Client: The target is a type II toxin-antitoxin system VapC family toxin from Salinibacter.

Target sequence: MNALFVDAQFWIARFHPGDQWHDRAREVEATVEGRPMVTSEAVLVEFLNFFSTFRPAIRREAAHVAAEVHEASAIDVVESSSQLFWQAHRLYRQRLDKTYSMVDCMSMVIMRDRDIQEVLTNDDHFAQEGFTILLGDDNLE

Starting binder: RRTAAELFRRFARRLSLLFADEELWERYSPRDRRQLEEIMDRYEEALAEADDDDDIDDADDDFVEALEDFLNRFRRRHGLPPRRR

The two are predicted to dock like this:
């Protein structure tokens, strides 16, 4: 069964009940149940940064979630490294006409290295780079 | 071994409870905030002592129960209906 990459947009949408994509994230998760999941420390950094302005109890719980994801055997969390940084930096420079974040580039490098084609996100940047996004409005195609 | 779906369900449940009264945060007294911190401290302690997935499940269940009780007591004091399960 092919692995999925899990982007920060999915983590936020799935676990912030006020996110406009919350219900869609739940629906899509059900369709991919049982598939191996890959994410990265950089994605978890973005997740935690999103919760930085929330009250202390929510920030504490977001920290627990990130740690549990990192420790779970069910989810492969790619650790940060200088090699990943410089590979992503090269992609970043190669796509100066795009608005890719550095974390997008890190995720795309991981996906290529792991031969992963599908990503739990609504972020069109992944589609622009030729990946299949799973939280699009209808995922027709 | 715990599946991703089980983890996500438990994460969502815990965060959903904390978000349930987010707009009411300003009404929490210093005592309310200390009680919530104590609930969080007990959860962290239980996780640190957990030896297996059953212990983690028990810690999650205890945390959710304590948090639901806290939120319902808070809502009662403010004339709000209790949370639905």
């Amino acid at each position: 069964m092919n692995a999925l990459f899990v982007d920060a947009q999915f983590w936020i949408a799935r676990f912030h009940p006020g996110d406009q994509w919350h219900d869609r994230a739940r629906e899509v998760e059900a369709t991919v149940e049982g598939r191996p999941m890959v994410t990265s420390e950089a994605v978890l950094v973005e997740f935690l940064n999103f919760f930085s302005t929330f009250r202390p109890a929510i920030r504490r719980e977001a920290a627990h979630v990130a740690a549990e994801v990192h420790e779970a055997s069910a989810i492969d969390v790619v650790e940060s490294s200088s090699q990943l940084f410089w590979q992503a930096h090269r992609l970043y420079r190669q796509r100066l006409d795009k608005t890719y974040s550095m974390v997008d580039c890190m995720s795309m490098v991981i996906m290529r290295d792991r031969d992963i084609q599908e990503v739990l996100t609504n972020d069109d940047h992944f589609a622009q780079e030729g990946f299949t996004i799973l939280l699009g409005d209808d995922n027709l195609e | 071994r715990r599946t991703a779906a089980e983890l996500f369900r438990r994460f969502a449940r815990r965060l959903s409870l904390l978000f349930a009264d987010e707009e009411l945060w300003e009404r929490y007294s210093p005592r309310d905030r200390r009680q919530l911190e104590e609930i969080m401290d007990r959860y962290e302690e239980a996780l640190a002592e957990a030896d297996d997935d059953d212990d983690i499940d028990d810690a999650d269940d205890d945390f959710v129960e304590a948090l639901e009780d806290f939120l319902n007591r808070f809502r009662r004091r403010h004339g709000l209906p209790p949370r639905r399960r």

Every structure and outcome here is predicted, and none rests on a binding measurement.

Suppose the binder carries p.Arg2Glu/p.Glu22Leu. Is it predicted to become a poorer binder?

Consultant: Yes, a far poorer one. Position 2 only grazes the target either way. Leu22 lies against target Phe54, Arg55 and Ile58 but cannot keep Glu22's salt bridge to Arg55, and binder Leu18 loses its backbone hydrogen bond to that arginine. Although binder Asp21 picks up a bridge, disturbing this region may be costly. The start remains the running best.

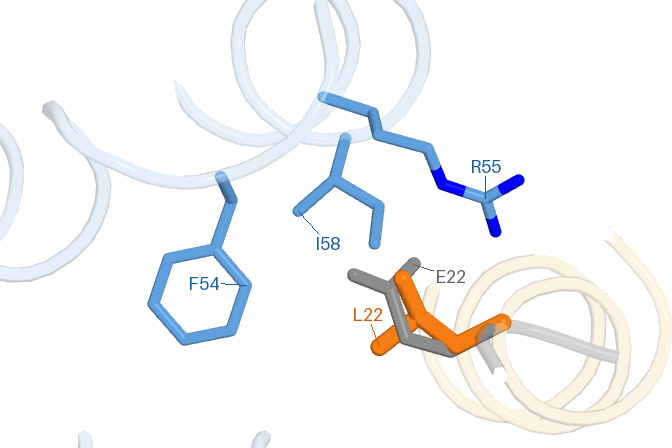
The p.Glu22Leu swap beside target Phe54, Arg55 and Ile58, with the old side chain gray, the new one orange and target residues blue. These views use one predicted model apiece and draw its polar contacts as dashes; a bond that most other predictions lack is treated as absent in the text.

Client: Would you expect p.Phe8Gln/p.Asp41Phe to destabilise the complex?

Consultant: Yes, it is likely destabilised. Binder Phe8 fills a largely hydrophobic patch of target Phe10, Trp11, Phe15, Glu29, Met37 and Ile75. Glutamine hydrogen-bonds to Trp11 and Glu29 but covers much less. Phe41 gives up the salt bridge to target Arg60 and finds no lasting partner. Either loss could matter, and both swaps are dropped.

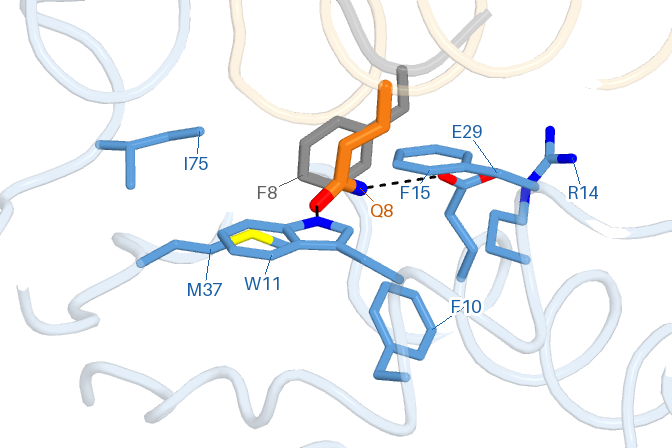
The p.Phe8Gln swap near target Trp11, Phe15, Glu29 and Met37.

Client: Is predicted binding worse or better with p.Phe11Lys/p.Met40Phe?

Consultant: Worse, so neither stays. Lys11 gains a salt bridge to target Glu68 but loses the ring's contact with Val69, and a charge may sit poorly beside target Phe15 and Val65. Phe40 adds contacts with target Ala57 and His64, without rescuing the pair.

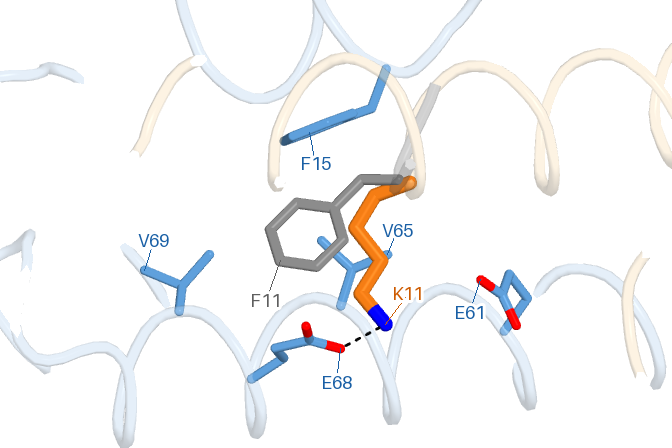
The p.Phe11Lys swap near target Phe15, Val65, Glu68 and Val69.

Client: Is the p.Phe8Val variant predicted to bind worse than the running best?

Consultant: Yes, worse, and Phe8 stays. Valine still touches target Trp11, Phe15 and Glu29 and adds Arg14, but no longer reaches Phe10, Met37 or Ile75. Being hydrophobic seems insufficient here: the patch probably needs a large side chain too.

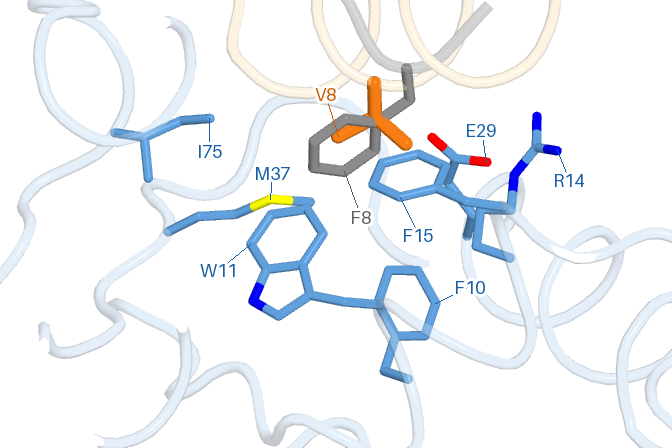
The p.Phe8Val swap amid target Phe10, Trp11, Phe15, Met37 and Ile75.

Client: Can you tell me whether p.Ala4Arg damages the modelled interface?

Consultant: No, it likely benefits binding, and this step becomes the running best. Binder Ala4 only brushes the target. Arginine lies along target Met37 and Ala74 and hydrogen-bonds to the backbone of Val32 and Arg35. Its length and hydrogen-bond donors probably anchor this end of the binder's first helix, despite a few neighbouring contacts being lost.

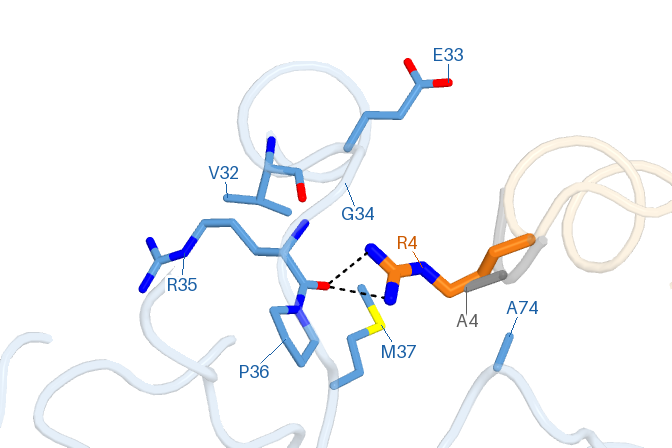
The p.Ala4Arg swap near target Val32, Arg35, Met37 and Ala74.

Client: For p.Met40Ala, which way does predicted binding move?

Consultant: Downward, so Met40 stays. Methionine rests against target Ala57 and Arg60, whereas alanine scarcely reaches Arg60. Binder Leu36 also loses Ala57, and Asp41 its salt bridge to Arg60, suggesting that methionine helps seat the binder's third helix.

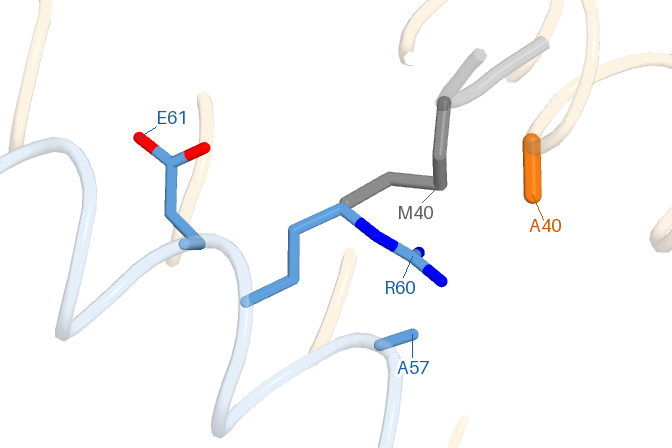
The p.Met40Ala swap near target Ala57, Arg60 and Glu61.

Client: Suppose p.Ser16Pro/p.Glu44Ala is present. Is a poorer binder expected?

Consultant: Yes, much poorer, and the pair is discarded. Ala44 loses glutamate's salt bridge to target Arg60 and hydrogen bond to His64. Pro16 makes closer contact with target Pro17, but proline lacks the backbone hydrogen that a helix uses and may strain the binder's first one. Both explanations are plausible.

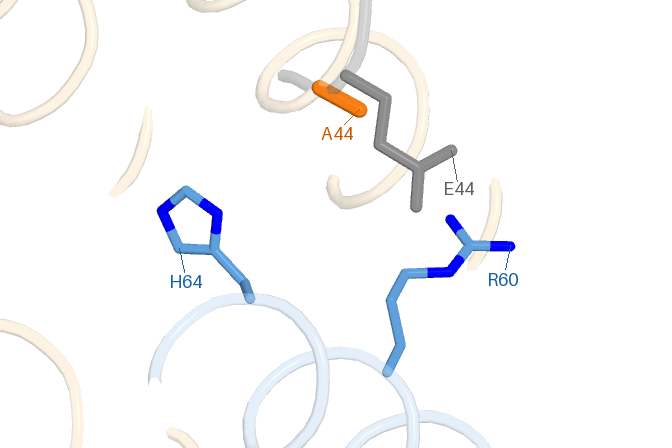
The p.Glu44Ala swap near target Arg60 and His64.

Client: Would you expect p.Leu18Tyr to destabilise the complex?

Consultant: Yes, likely severely, so Leu18 stays. It nestles against target Ala57 and Glu61 while making a backbone hydrogen bond to Arg55. With tyrosine, the binder cannot be placed reliably, so there are no new contacts to interpret. The ring may simply not fit.

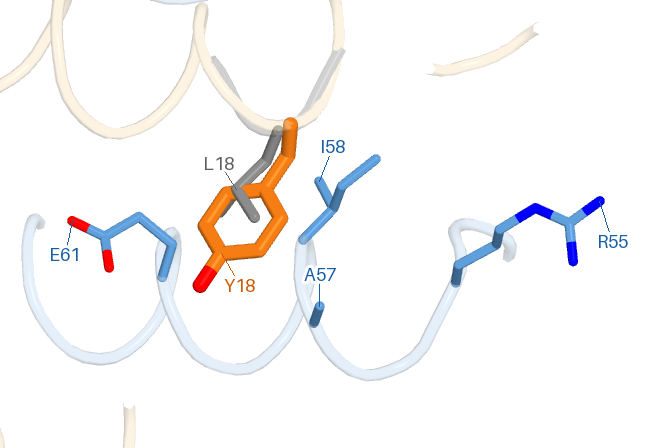
The p.Leu18Tyr swap with target Arg55, Ala57, Ile58 and Glu61.

Client: Is binding computed to be worse or better with p.Glu37Lys?

Consultant: Worse, and it is dropped. Binder Glu37 only skims target Arg60, and lysine has no stable contact. Binder Leu18 and Glu44 also lose their hydrogen bonds to the target. Removing a negative charge near Arg60 may matter, but the direct contacts explain little.

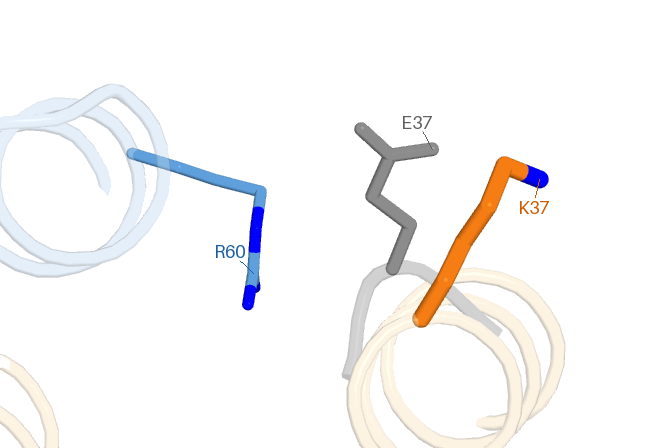
The p.Glu37Lys swap near target Arg60.

Client: Is the p.Arg4Tyr/p.Glu37Thr variant predicted to bind worse than the running best?

Consultant: Yes, worse, so neither swap is kept. Tyr4 retains the hydrogen bonds to the target backbone, adds one to Gly34 and reaches Ile75. Thr37, like glutamate, hardly meets target Arg60. These contacts do not explain the decline, though each swap removes a charge that might be useful.

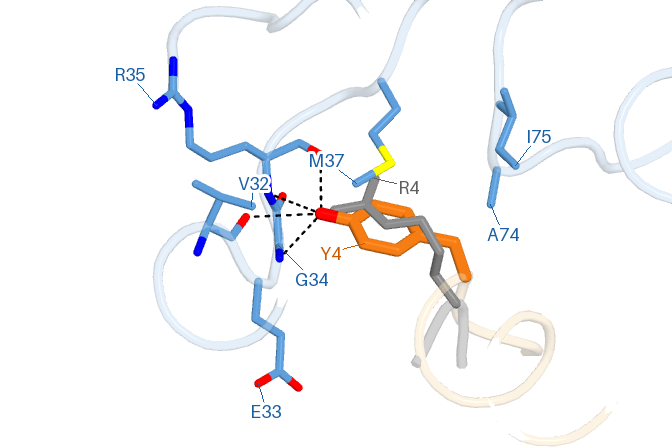
The p.Arg4Tyr swap near target Val32, Gly34, Arg35 and Ile75.

Client: Can you tell me whether p.Leu18Ile/p.Met40Arg damages the modelled interface?

Consultant: Yes, binding likely suffers greatly, and both are rejected. Ile18 keeps target Ala57 and Glu61 and adds Ile58, but the backbone hydrogen bond to Arg55 disappears. Arg40 puts a positive charge beside target Arg60, which loses its bridge to binder Asp41. Repulsion and altered branching could both contribute.

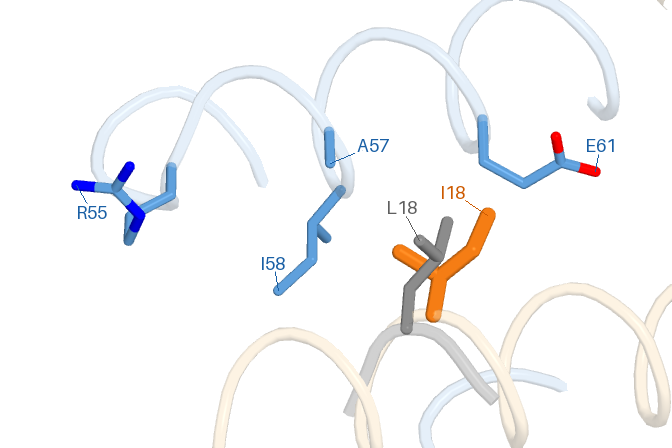
The p.Leu18Ile swap near target Arg55, Ala57, Ile58 and Glu61.

Client: For p.Phe19Ser/p.Glu22Leu, what is the direction of any predicted change in binding?

Consultant: Sharply downward, with no trustworthy placement of the binder, so the running best stands. Binder Phe19 normally sits among target His16, Pro17, Phe51, Phe54 and Ile58, a hollow that small, polar serine is unlikely to fill. Leu22 also removes the salt bridge to target Arg55, so the blame cannot be divided.

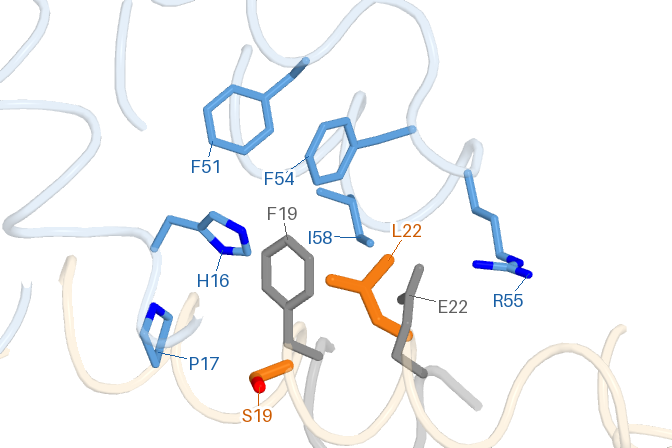
The p.Phe19Ser/p.Glu22Leu swaps with target Phe51, Phe54, Arg55 and Ile58.

Client: Suppose we have p.Ala12Trp/p.Phe19Ile. Does the prediction give a poorer binder?

Consultant: Yes, far poorer, and neither carries forward. Trp12 gains contact with target Phe15 and a hydrogen bond to target His22. Ile19 keeps target His16, Pro17 and Ile58 but loses Phe51 and Phe54. Missing those aromatic partners is a plausible cause, though the bulky tryptophan may contribute.

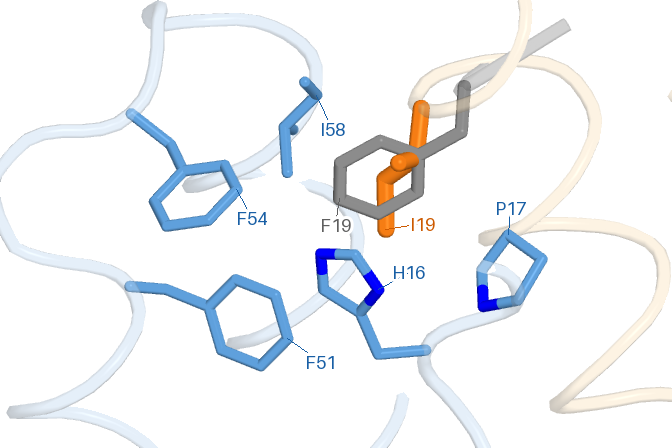
The p.Phe19Ile swap among target His16, Pro17, Phe51, Phe54 and Ile58.

Client: Would you expect p.Phe11Trp/p.Leu15Phe to destabilise the complex?

Consultant: No, its stability likely stays about the same, and the running best is unchanged. Trp11 adds target Ile75 and a hydrogen bond to Glu68. At binder position 15, leucine touches only target Phe15 and Glu61, while phenylalanine also reaches Phe47, Phe51, Ala62 and Val65. Binder Phe8 loses Ile75, however. There seems to be room for larger rings, but no net reward.

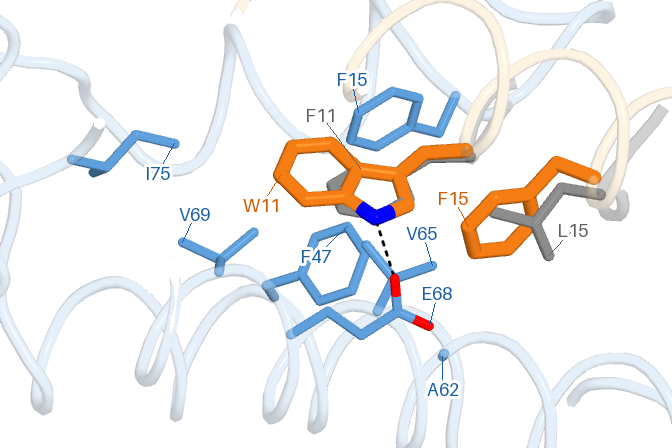
The p.Phe11Trp/p.Leu15Phe swaps near target Phe15, Phe47, Val65, Glu68 and Ile75.

Client: Is predicted binding worse or better with p.Arg4Leu?

Consultant: Much worse, so Arg4 stays. Leucine keeps target Met37 and Ala74 and adds Ile75, but its side chain cannot hydrogen-bond to the backbone of Val32 and Arg35. Those bonds appear important, although the tyrosine variant suggests that they alone guarantee nothing.

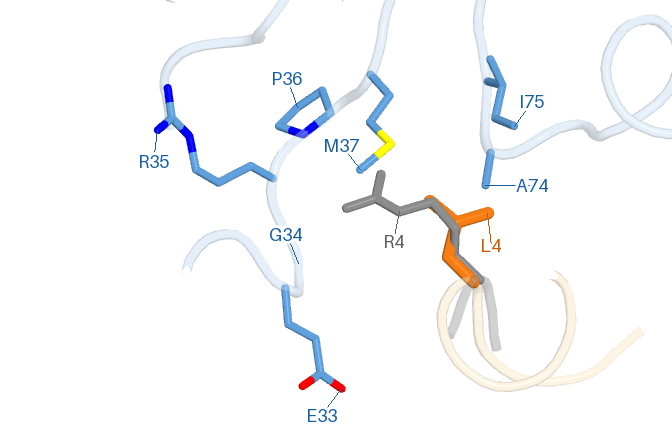
The p.Arg4Leu swap near target Arg35, Met37, Ala74 and Ile75.

Client: Is the p.Phe11Met/p.Leu15Met variant expected to bind worse than the running best?

Consultant: No, better, and this step becomes the running best. Met11 keeps target Phe15, Val65, Glu68 and Val69. Met15 retains leucine's partners and extends to target Phe51, Ala62 and Val65. Binder Arg2 also gains a salt bridge to target Glu68. Flexible methionines may settle into this surface more comfortably than the larger rings, but neither swap can take sole credit.

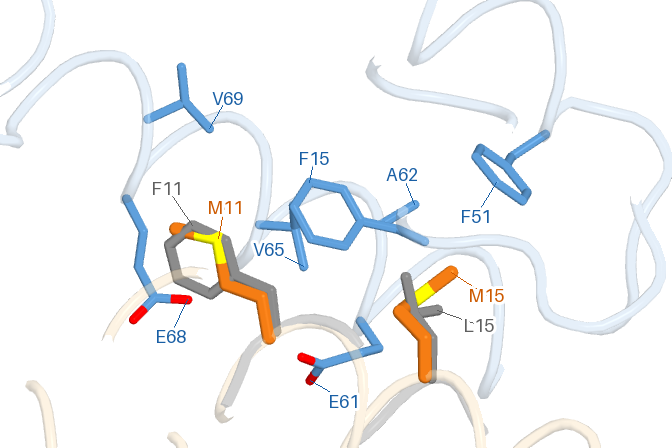
The p.Phe11Met/p.Leu15Met swaps near target Phe15, Phe51, Ala62, Val65 and Val69.

Client: Can you tell me whether p.Glu26Asp/p.Asp51Glu damages the modelled interface?

Consultant: No, binding likely holds. Both swaps preserve charge, and neither binder position has a lasting target contact before or after. The running best stays as it is.

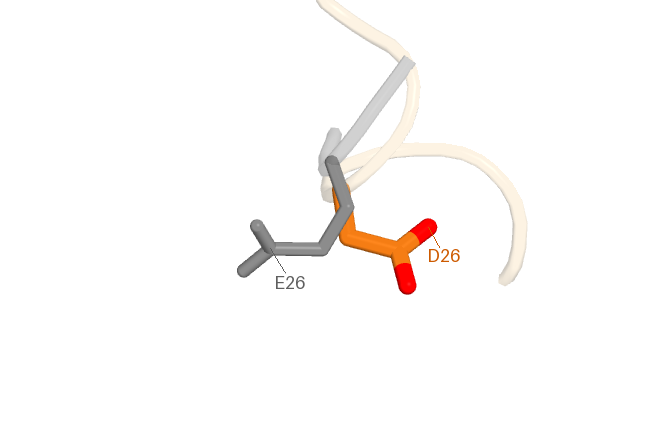
The p.Glu26Asp swap, with no target residue close enough to draw.

Client: For p.Glu26Asp alone, which way does predicted binding move?

Consultant: Neither way appreciably, so it is not adopted. Position 26 still sits clear of the target. Binder Glu22 regains a salt bridge to target Arg55, without an evident benefit.

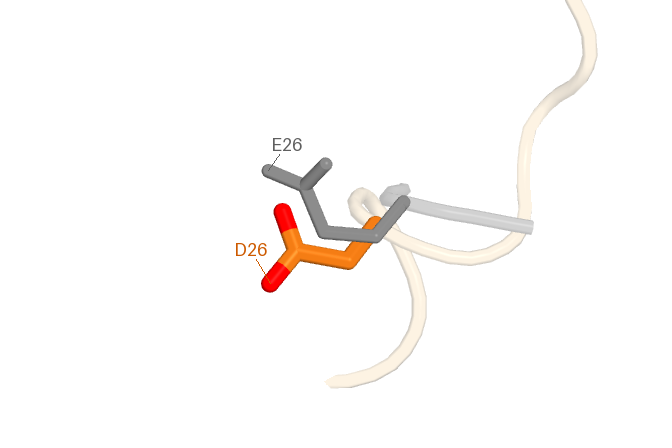
The lone p.Glu26Asp swap, with no target residue near enough to show.

Client: Which design is best overall?

Consultant: The one carrying p.Ala4Arg/p.Phe11Met/p.Leu15Met. It is predicted to bind better than the start, with a confidently modelled interface.

Its sequence is: RRTRAELFRRMARRMSLLFADEELWERYSPRDRRQLEEIMDRYEEALAEADDDDDIDDADDDFVEALEDFLNRFRRRHGLPPRRR

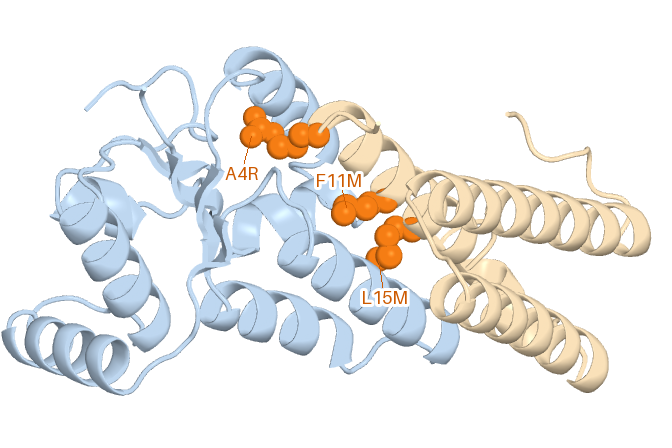
The whole final complex, with the target pale blue, the binder pale orange and side chains that differ from the start as orange spheres.

Client: What does this target want from a binder?

Consultant: The predictions favor a hydrophobic face on the binder's first helix. That means a large ring at position 8 against target Trp11, Phe15 and Met37, flexible methionines together at 11 and 15 around target Phe15 and Val65, and leucine at 18 beside target Ala57. Phenylalanine at 19 appears to suit target Phe51 and Phe54, though it is only replaced in paired swaps. At position 4, they favor arginine reaching the backbone of target Val32 and Arg35.

On the third helix, they favor Met40 against target Ala57 and Arg60, with acidic Asp41 and Glu44 meeting Arg60 and Glu44 also bonding to His64. They disfavor shrinking positions 8, 19 or 40, tyrosine at 18, leucine at 4 and added positive charge near target Arg60. Leucine at 22 and proline at 16 are also suspect, on paired evidence only. Extra contacts alone do not ensure better predicted binding, especially when they come at the cost of these anchors.